Mutating a minibinder against phosphoinositide phospholipase C

The target was a portion of a tetrapod phosphoinositide phospholipase C, an enzyme that cleaves inositol phospholipids to produce signalling molecules. The site was a surface of strands and adjoining loops, with hydrophobic side chains lying beside a positively charged loop. The binder was a 64-residue minibinder built largely from strands.

Target sequence: MELQNGKFLDNGGCGYILKPEFLRNRNSTFNPHNVGRYSKPISLSIRLISGHQLPPSNLSKSNKADPLVQIEIYGVPEDQAKRKSSVIKSNALSPRWDETFSFTVQVPELALIRFCVQDEISLVANDFLGQYTLPLLSLSKGYCTVPLFSKRGGKLEPASLFVYVWYY

Starting binder sequence: FPADKYLAIPVRLESGMLPPGFLLPDGKILVRGFDDNDNDEVLIYDLEQRLLERTPYDAEIYNF

In silico complex, binder last:
Amino acid sequence: MELQNGKFLDNGGCGYILKPEFLRNRNSTFNPHNVGRYSKPISLSIRLISGHQLPPSNLSKSNKADPLVQIEIYGVPEDQAKRKSSVIKSNALSPRWDETFSFTVQVPELALIRFCVQDEISLVANDFLGQYTLPLLSLSKGYCTVPLFSKRGGKLEPASLFVYVWYY
Amino acid sequence: FPADKYLAIPVRLESGMLPPGFLLPDGKILVRGFDDNDNDEVLIYDLEQRLLERTPYDAEIYNF
């Protein structure tokens, strides 16, 4: 894992000591096999409205990328999901999807949500443009701007997504 | 590797990134990363934060 600040030094340049979140935040009462018994499911709605100034792909250096967004949920096995938007042709500057994705999340307290923006190169190949992963419950309800980051964690300003988030 | 059979936990990298790590029953944690040439790889850690293995990502073996 490459760090923007150069701290990832182990393993020949991928970074340095990886500290898994559960080792730093481990609670002695936490039991991953029983988590569902203590959590109330939510119904999550993500309206993917548009993108703004998406980054150029390594395979295309123009603003003419064909962007799509994959929305991913990670957590307990039953919550893991991936959904893709349609592809917007030749518009990385201000693509508009206006598509809504619905998820039922059984254990939202353990869930991560990832927004992964890709350029469709062919019917079978996509190129990475940017991503953002965060705890699901850290996502603000309502209209929200989603920043985008490189594979190495660098912020890709001014690139962003515009979404509407609701859950109950 | 059936990632959807295992708990995905947040793994905080020193970069600030929060990728999912897939926790295996033997205590290994699999994280998708990349090498110095931006080729995808799988990093395998233990619960004591030690890197046990790096292997090239292979979609025929891994699906995360």

All structures and effects on binding described here came from computation, and none was measured in an experiment.

In the starting model, the backbone of binder A8 hydrogen-bonded to the backbone of target G75, and the backbone of binder Y6 to target Q80. Binder A8, P20 and F22 gathered around target Y74, while binder L7 lay against target V76. Binder P10 and L18 both met target L112, with the leucine also reaching target P135. At the charged loop, binder M17 and F34 rested against target K151, and binder D38 and D40 formed salt bridges with target R152 and K151, respectively. Each round mutated the parent sequence, meaning the best design up to that point, and was judged against it. All mutations refer to binder positions.

Round 1 tested L7V/L13Y/R54G, which was predicted to be very harmful. The variant could not be placed on the target with confidence. Of the mutated residues, only L7 had made a steady contact, against target V76, and a shorter valine might not have reached as far. L13Y put an aromatic ring on the first strand, and R54G put a flexible glycine in the fifth, so the binder's own fold could also have suffered. The effects could not be separated, and the parent sequence was kept.

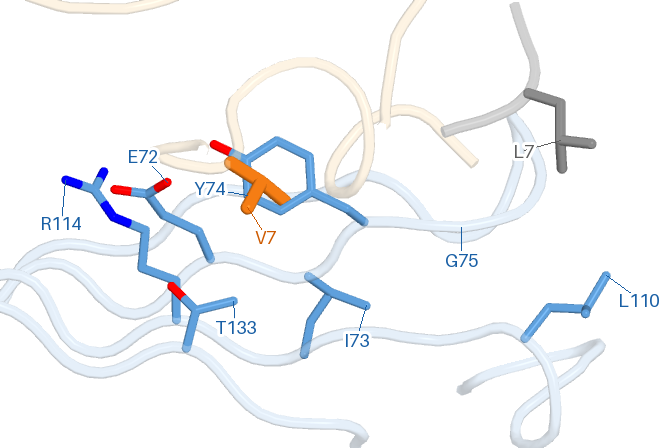
L7V overlaid on the parent's pose near target Y74, G75 and L110, with the old side chain in gray, the new one in orange and target residues in blue. In every panel, a dashed line is a polar contact in that particular model; a bond that most other predictions lack is treated as absent in the text.

In round 2, V11A/L13E/R54G gave a much poorer predicted binder and was discarded. V11 had only grazed target L18, and binder L13 and R54 had no lasting contact, yet the model no longer settled on a reliable pose. Alanine and glycine both favor strands less than the residues they replaced, which suggested a weakened sheet. This round shared R54G and the loss of L13 with round 1, but neither was tested alone.

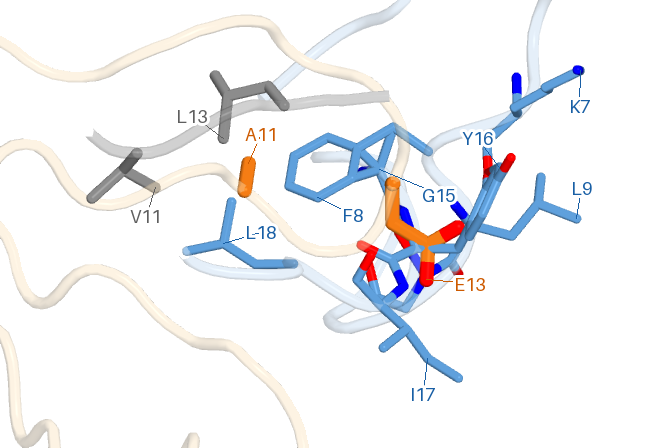
V11A and L13E overlaid on the parent's pose, with target F8, Y16, I17 and L18 nearby.

G33A, in round 3, was predicted to be helpful and entered the parent sequence. Position 33, in the third strand, made no steady target contact as either glycine or alanine. Elsewhere, binder Q49 came to rest against target F8. Alanine restricts the backbone more than glycine does, so it may have steadied the strand carrying the neighboring F34, although the contacts did not establish this.

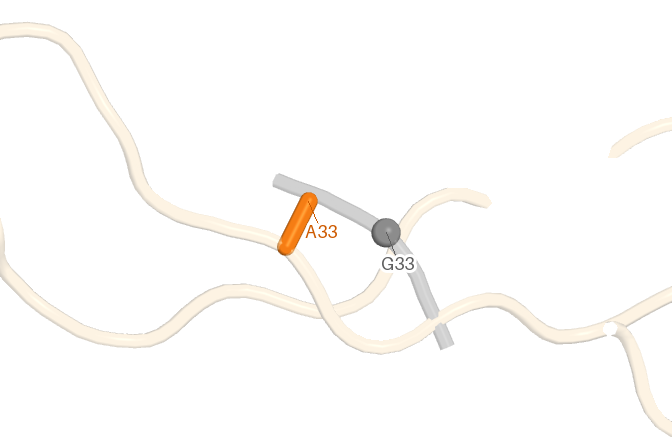
G33A, with no target residue close enough to be drawn.

Round 4 made I9V, a poorer predicted binder that was not carried forward. The isoleucine in the first strand had no steady contact. The valine brushed target I17, L18, L23 and L112, while binder Q49 lost its packing on target F8. Removing a methyl group may have slightly altered how the strand sat, trading a firmer contact for glancing ones.

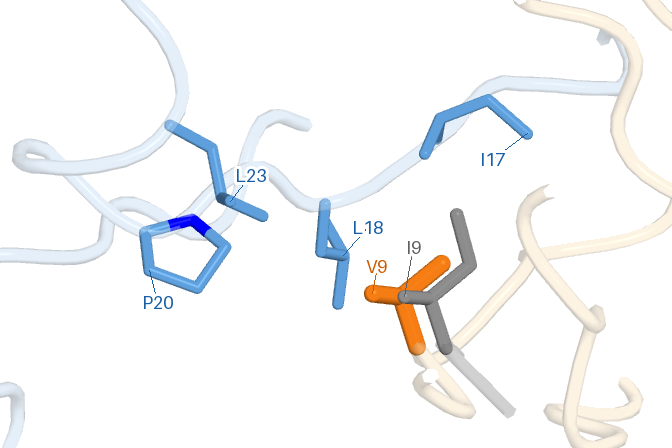
I9V beside target I17, L18, P20 and L23.

The Q49F mutation of round 5 was predicted to be strongly harmful, and glutamine stayed. This loop residue had been lying against target F8, so an aromatic partner might have seemed a natural fit, but the variant had no dependable pose. A rigid ring may have been too bulky here, or poorly suited to a loop position that could accommodate a polar side chain.

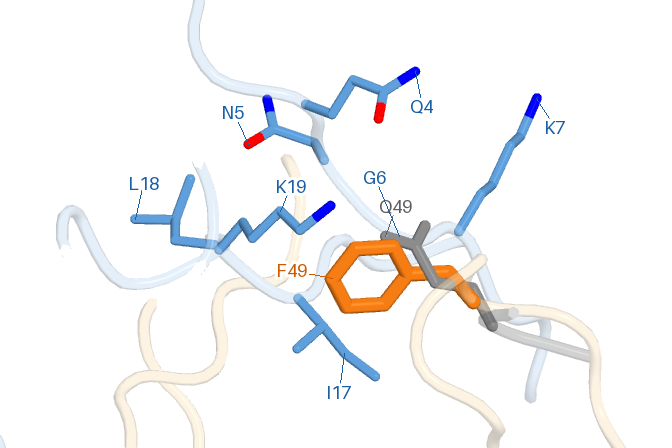
Q49F with target K7, I17, L18 and K19 among the surrounding residues.

Round 6 combined A8V/L18I/L52I and produced a far poorer predicted binder, which was dropped. No trustworthy pose remained. Binder A8 had sat against target Y74 and G75 while bonding backbone to backbone with G75, a close approach that probably left little room for valine. Binder L18 had packed on target L112 and P135, and isoleucine, which branches nearer the backbone, would have presented a different shape. Binder L52 had no steady contact. The first two mutations were the more obvious suspects, though neither was isolated.

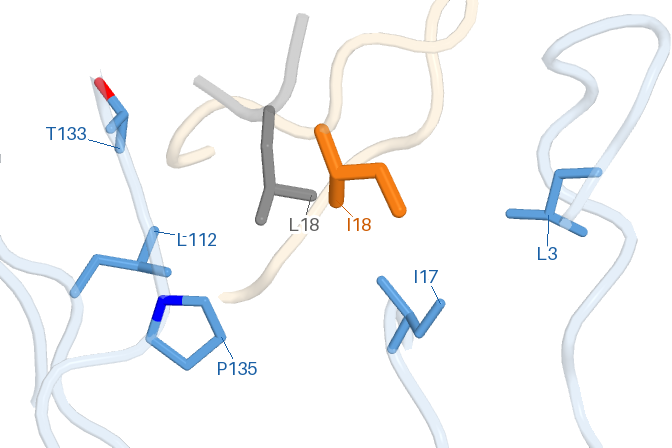
L18I overlaid on the parent's pose, facing target L112, T133 and P135.

For round 7 the mutation was L23G, predicted to be severely harmful and therefore left behind. Binder L23, in the second strand, had no steady contact with the target, but the complex became uncertain without it. The contacts offered no explanation. One possibility was that the leucine supported the binder's fold and so positioned the adjacent F22 and nearby P20 against target Y74.

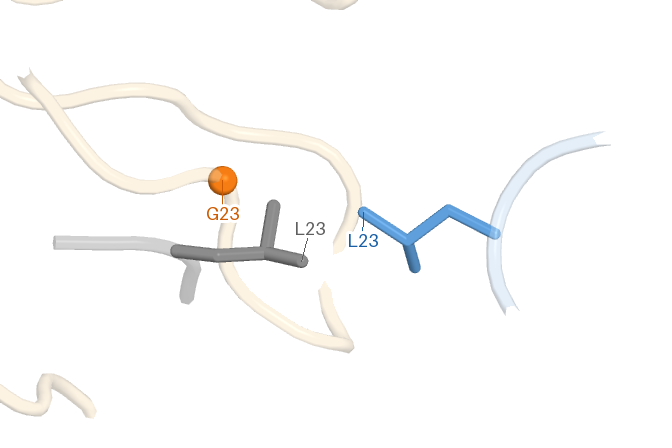
Binder L23G overlaid on the parent's pose, near the target's own L23.

Y6V followed in round 8 and was a much poorer predicted binder, so the parent sequence stood. The valine kept the backbone hydrogen bond to target Q80, as might be expected for a bond that does not use the side chain. However, the binder shifted, and its D38 lost both its backbone hydrogen bond and its packing with target K151. The tyrosine therefore seemed to help set the orientation of the binder, with consequences well beyond its own loop.

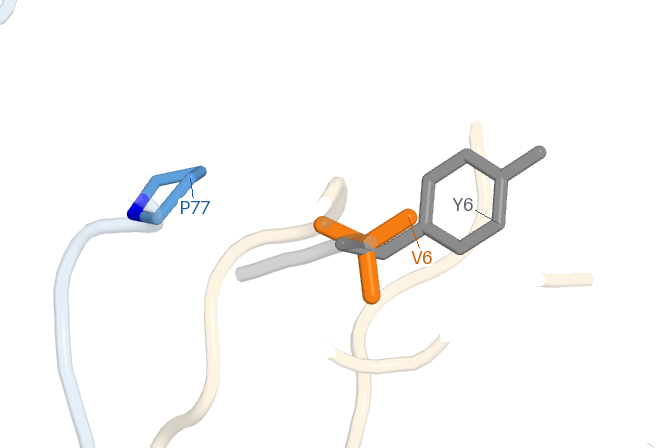
Y6V next to target P77.

Round 9 tried Y6Q, which was predicted to be highly harmful and was rejected. This time the model gave no reliable pose in which to look for the bond to target Q80. Glutamine is polar and longer than valine, but it lacks a broad, flat ring. Together, the two substitutions suggested that neither a small hydrophobic group nor a flexible hydrogen-bonding one could replace the tyrosine.

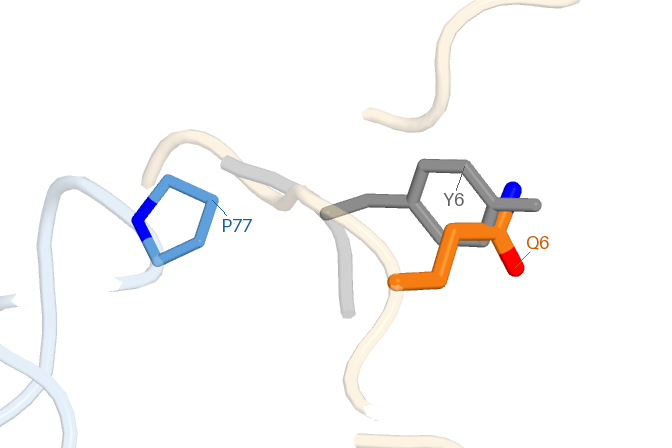
Y6Q overlaid on the parent's pose beside target P77.

In round 10, D4E/E14F/Q49E made a far poorer predicted binder and was not retained. All three positions were in loops. D4 had lightly touched target Q80, E14 had no steady partner, and Q49 had packed on target F8. The variant lengthened one acidic side chain, replaced another with a hydrophobic ring and added a charge at position 49. With no convincing pose to inspect, the loss could not be assigned to any one of these.

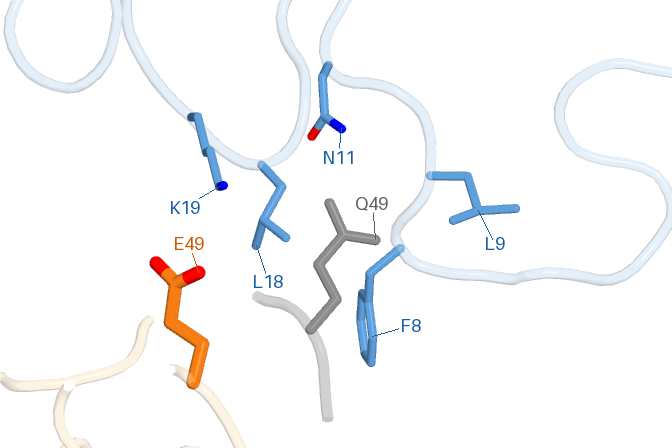
Q49E overlaid on the parent's pose near target F8, L18 and K19.

Round 11 introduced V11M, with a predicted effect that was very harmful, and valine was kept. V11 had made only a glancing contact with target F8, and the methionine variant could not be positioned with confidence. So faint a contact hardly accounted for the result. A compact, branched valine suits a strand, and the longer methionine may have disturbed the packing around it.

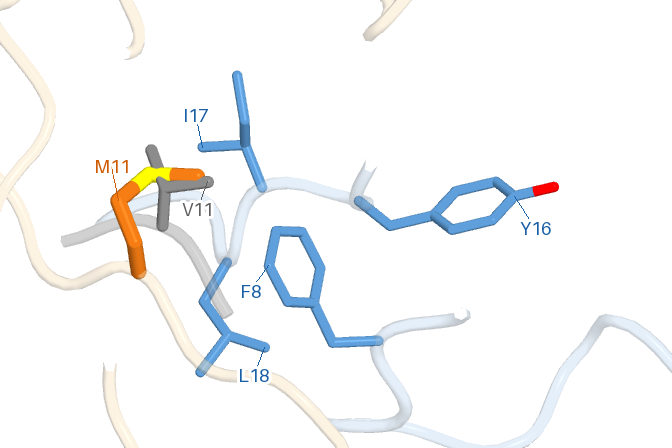
V11M near target F8, Y16, I17 and L18.

L23A, in round 12, was a much poorer predicted binder and was also set aside. As with glycine, changing a residue that had no steady target contact left the pose unresolved. Since alanine did not rescue the position, glycine's flexibility was unlikely to be the whole explanation for round 7. Both results fitted a need for the leucine's hydrophobic bulk within the binder.

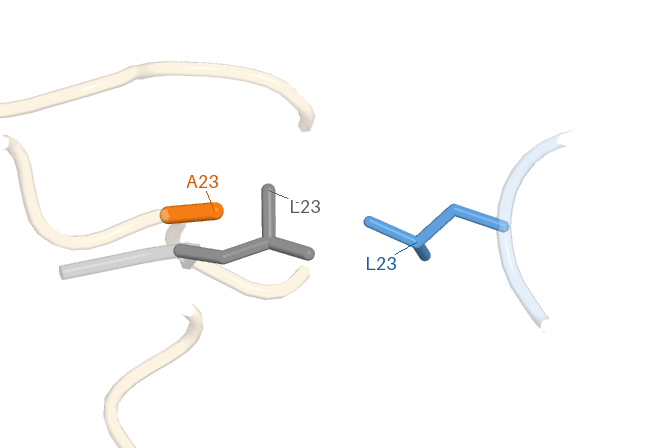
Binder L23A overlaid on the parent's pose, with target L23 drawn.

Round 13 tested P19F, which was predicted to be helpful and joined G33A in the parent sequence. The proline in the second strand had only skimmed target L112, whereas the phenylalanine packed on target Q131. The pose shifted, bringing binder F34 against target F128 and taking binder Q49 off target F8. An aromatic ring can lie along a glutamine side chain, and replacing proline also frees a backbone amide and relaxes the strand's geometry. Either effect could have contributed.

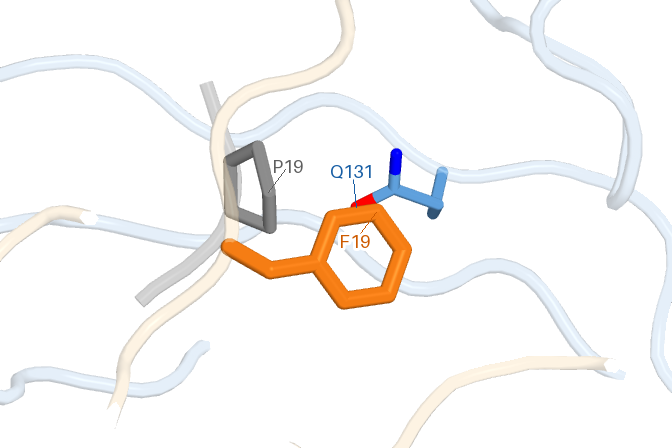
P19F beside target Q131.

The Y6W/D38Q/F64Y variant of round 14 was a far poorer predicted binder and went no further. W6 kept the backbone bond to target Q80, and binder A3 gained one to the same residue as the pose moved. Q38 preserved the backbone bond and packing with target K151 but, being neutral, lost the salt bridge with target R152. At the binder's end, Y64 no longer made the backbone bond that F64 had made to target K82. The lost charge pair was a plausible cause, but so were the other changes, particularly given the sensitivity of position 6.

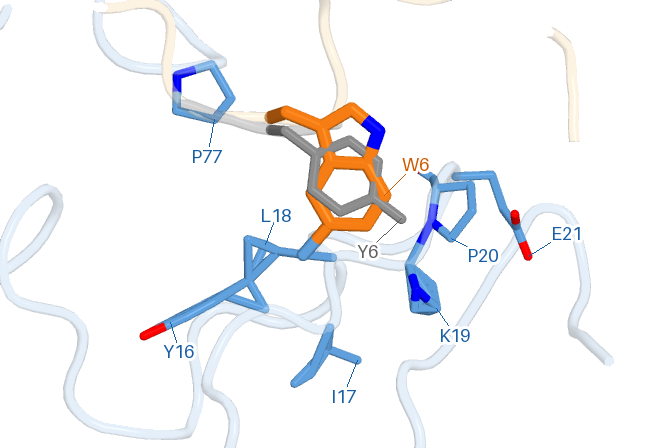
Y6W with the old binder overlaid on the new pose, near target I17, L18, K19 and P77.

Round 15 made Q49E on its own, and it was predicted to be harmless, leaving the parent sequence unchanged. The glutamine had by now been packing on target I17, and the glutamate only brushed target K19, without a salt bridge. In the shifted pose, binder M17 met target Q131 and binder L18 met target T133, while binder F19 and F34 left target Q131 and F128. These gains and losses apparently balanced. The result made Q49E a less likely culprit in round 10, although the parent had changed since then.

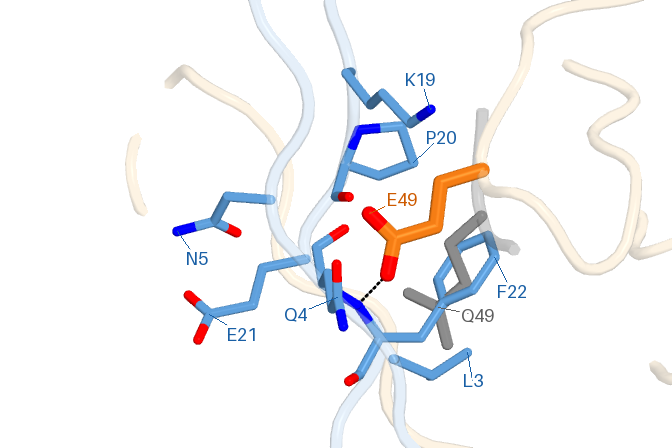
Q49E with the old binder overlaid on the new pose, near target K19, P20 and E21.

In round 16, L52I was neither a better nor a poorer predicted binder and was not adopted. The pose moved, but neither side chain made a steady target contact from this position in the fifth strand. An exchange between similar hydrophobic residues seemed tolerable here, which pointed more toward A8V or L18I as the trouble in round 6.

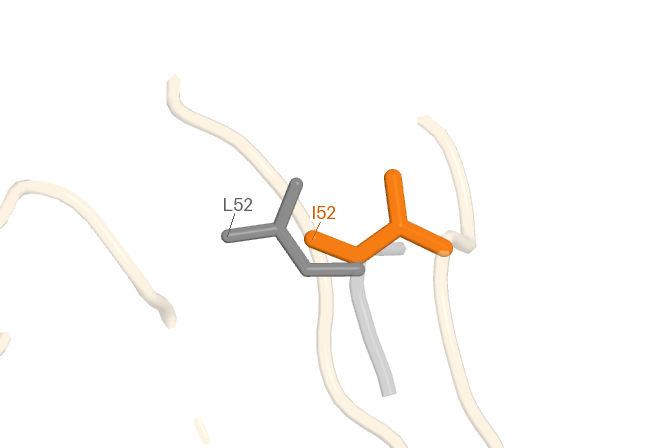
L52I, with no target residue near enough to appear.

Q49N, in round 17, was predicted to be harmless but brought no gain, so glutamine remained. The shorter amide still packed on target I17. As the binder shifted, its R12 met target L18, its M17 met target K151 and its Y45 met target I17, while its F19 and F34 again lost target Q131 and F128. Position 49 thus accepted polar side chains of modest size, and the binder appeared to have several comparable ways of sitting on the site.

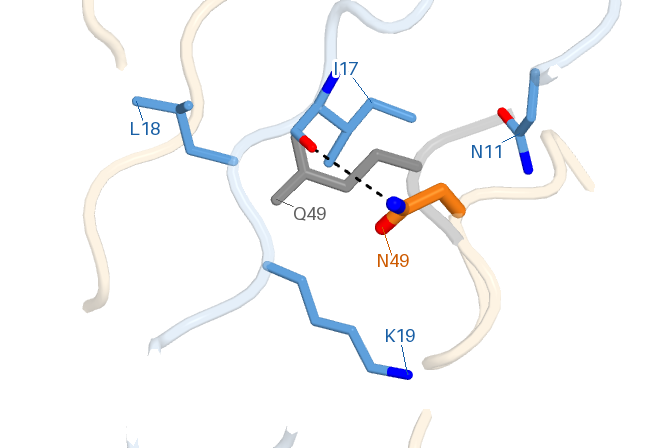
Q49N near target N11, I17, L18 and K19.

Round 18 brought together P2K/D4S/I9V, a better predicted binder that became the parent sequence. The contacts did not explain the gain. Position 2 still had no steady partner, S4 grazed target P77 and Q80 as D4 had, and V9 grazed target L112 as I9 had. The N-terminal loop lost a proline and became more positive, which may have changed its preferred shape. I9V alone had been predicted to be harmful in an earlier parent, so either its effect depended on context or the accompanying mutations outweighed it.

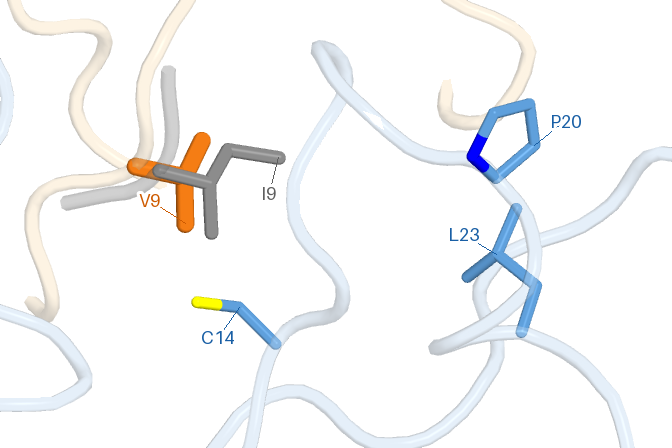
I9V with target C14, P20 and L23.

In round 19, S4E/V11M/F22L was predicted to be strongly harmful and was not kept. E4 retained the faint contacts with target P77 and Q80, and position 11 had no steady contact before or after. L22 lost the packing that F22 had made on target Y74 and merely brushed target Q80, while binder F19 came off target Q131. Losing a ring against Y74 was a reasonable explanation, but V11M had already fared badly alone, so F22L could not take all the blame.

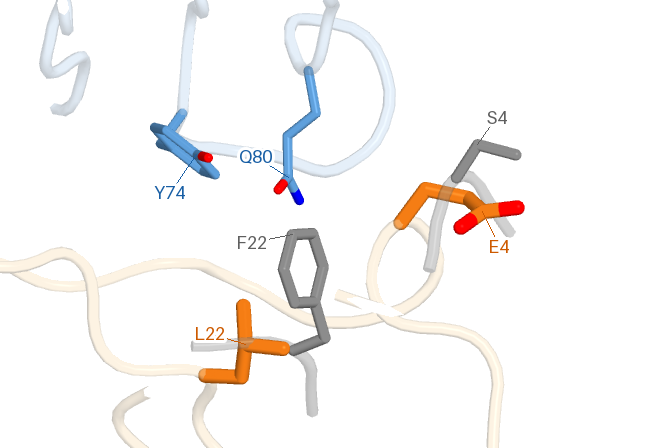
S4E and F22L beside target Y74 and Q80.

The best design overall was the round 18 variant, carrying P2K/D4S/I9V/P19F/G33A relative to the start. It was a far better predicted binder than the starting design, and its interface was modelled with confidence.

Final binder sequence: FKASKYLAVPVRLESGMLFPGFLLPDGKILVRAFDDNDNDEVLIYDLEQRLLERTPYDAEIYNF

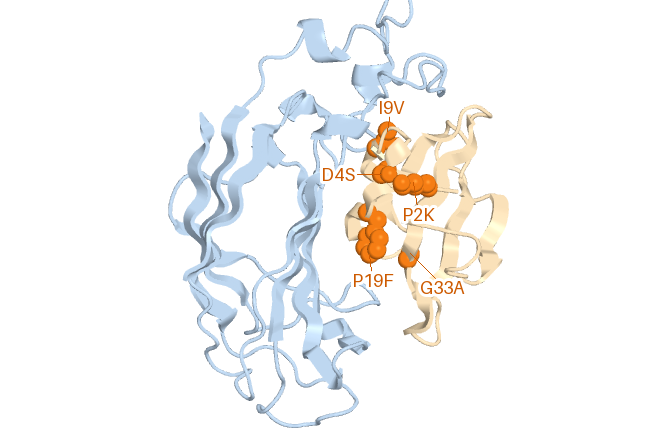
The whole final complex, with the target in pale blue, the binder in pale orange and the side chains that differ from the start as orange spheres.

The predictions favored a binder that brought its backbone close to target G75 and Q80 and laid hydrophobic side chains over the neighboring surface. In the best design, a small A8 bonded to target G75 and joined P20 and the aromatic F22 around target Y74. Binder L7 covered target V76, P10 covered target L112, and L18 covered target L134 and P135. Phenylalanines at binder positions 19 and 34 reached target Q131 and F128, though other contacts could compensate for these. The target's basic loop was met by an acidic D38, which paired with R152 and bonded to K151, supported by binder D36, F34 and M17. At the margins, binder E48 and Q49 lay on target K7 and I17, and the backbone of binder F64 bonded to target K82.

The predictions also favored residues that appeared to hold the binder in shape: tyrosine at position 6, valine at 11, leucine at 23 and alanine over glycine at 33. They argued against valine or glutamine at position 6, methionine at 11, a very small residue at 23 and phenylalanine at 49, where glutamate and asparagine were tolerated. More tentatively, because these were tested only in combinations, they argued against enlarging A8, reshaping L18, removing the ring of F22, neutralizing D38 or placing glycine at position 54.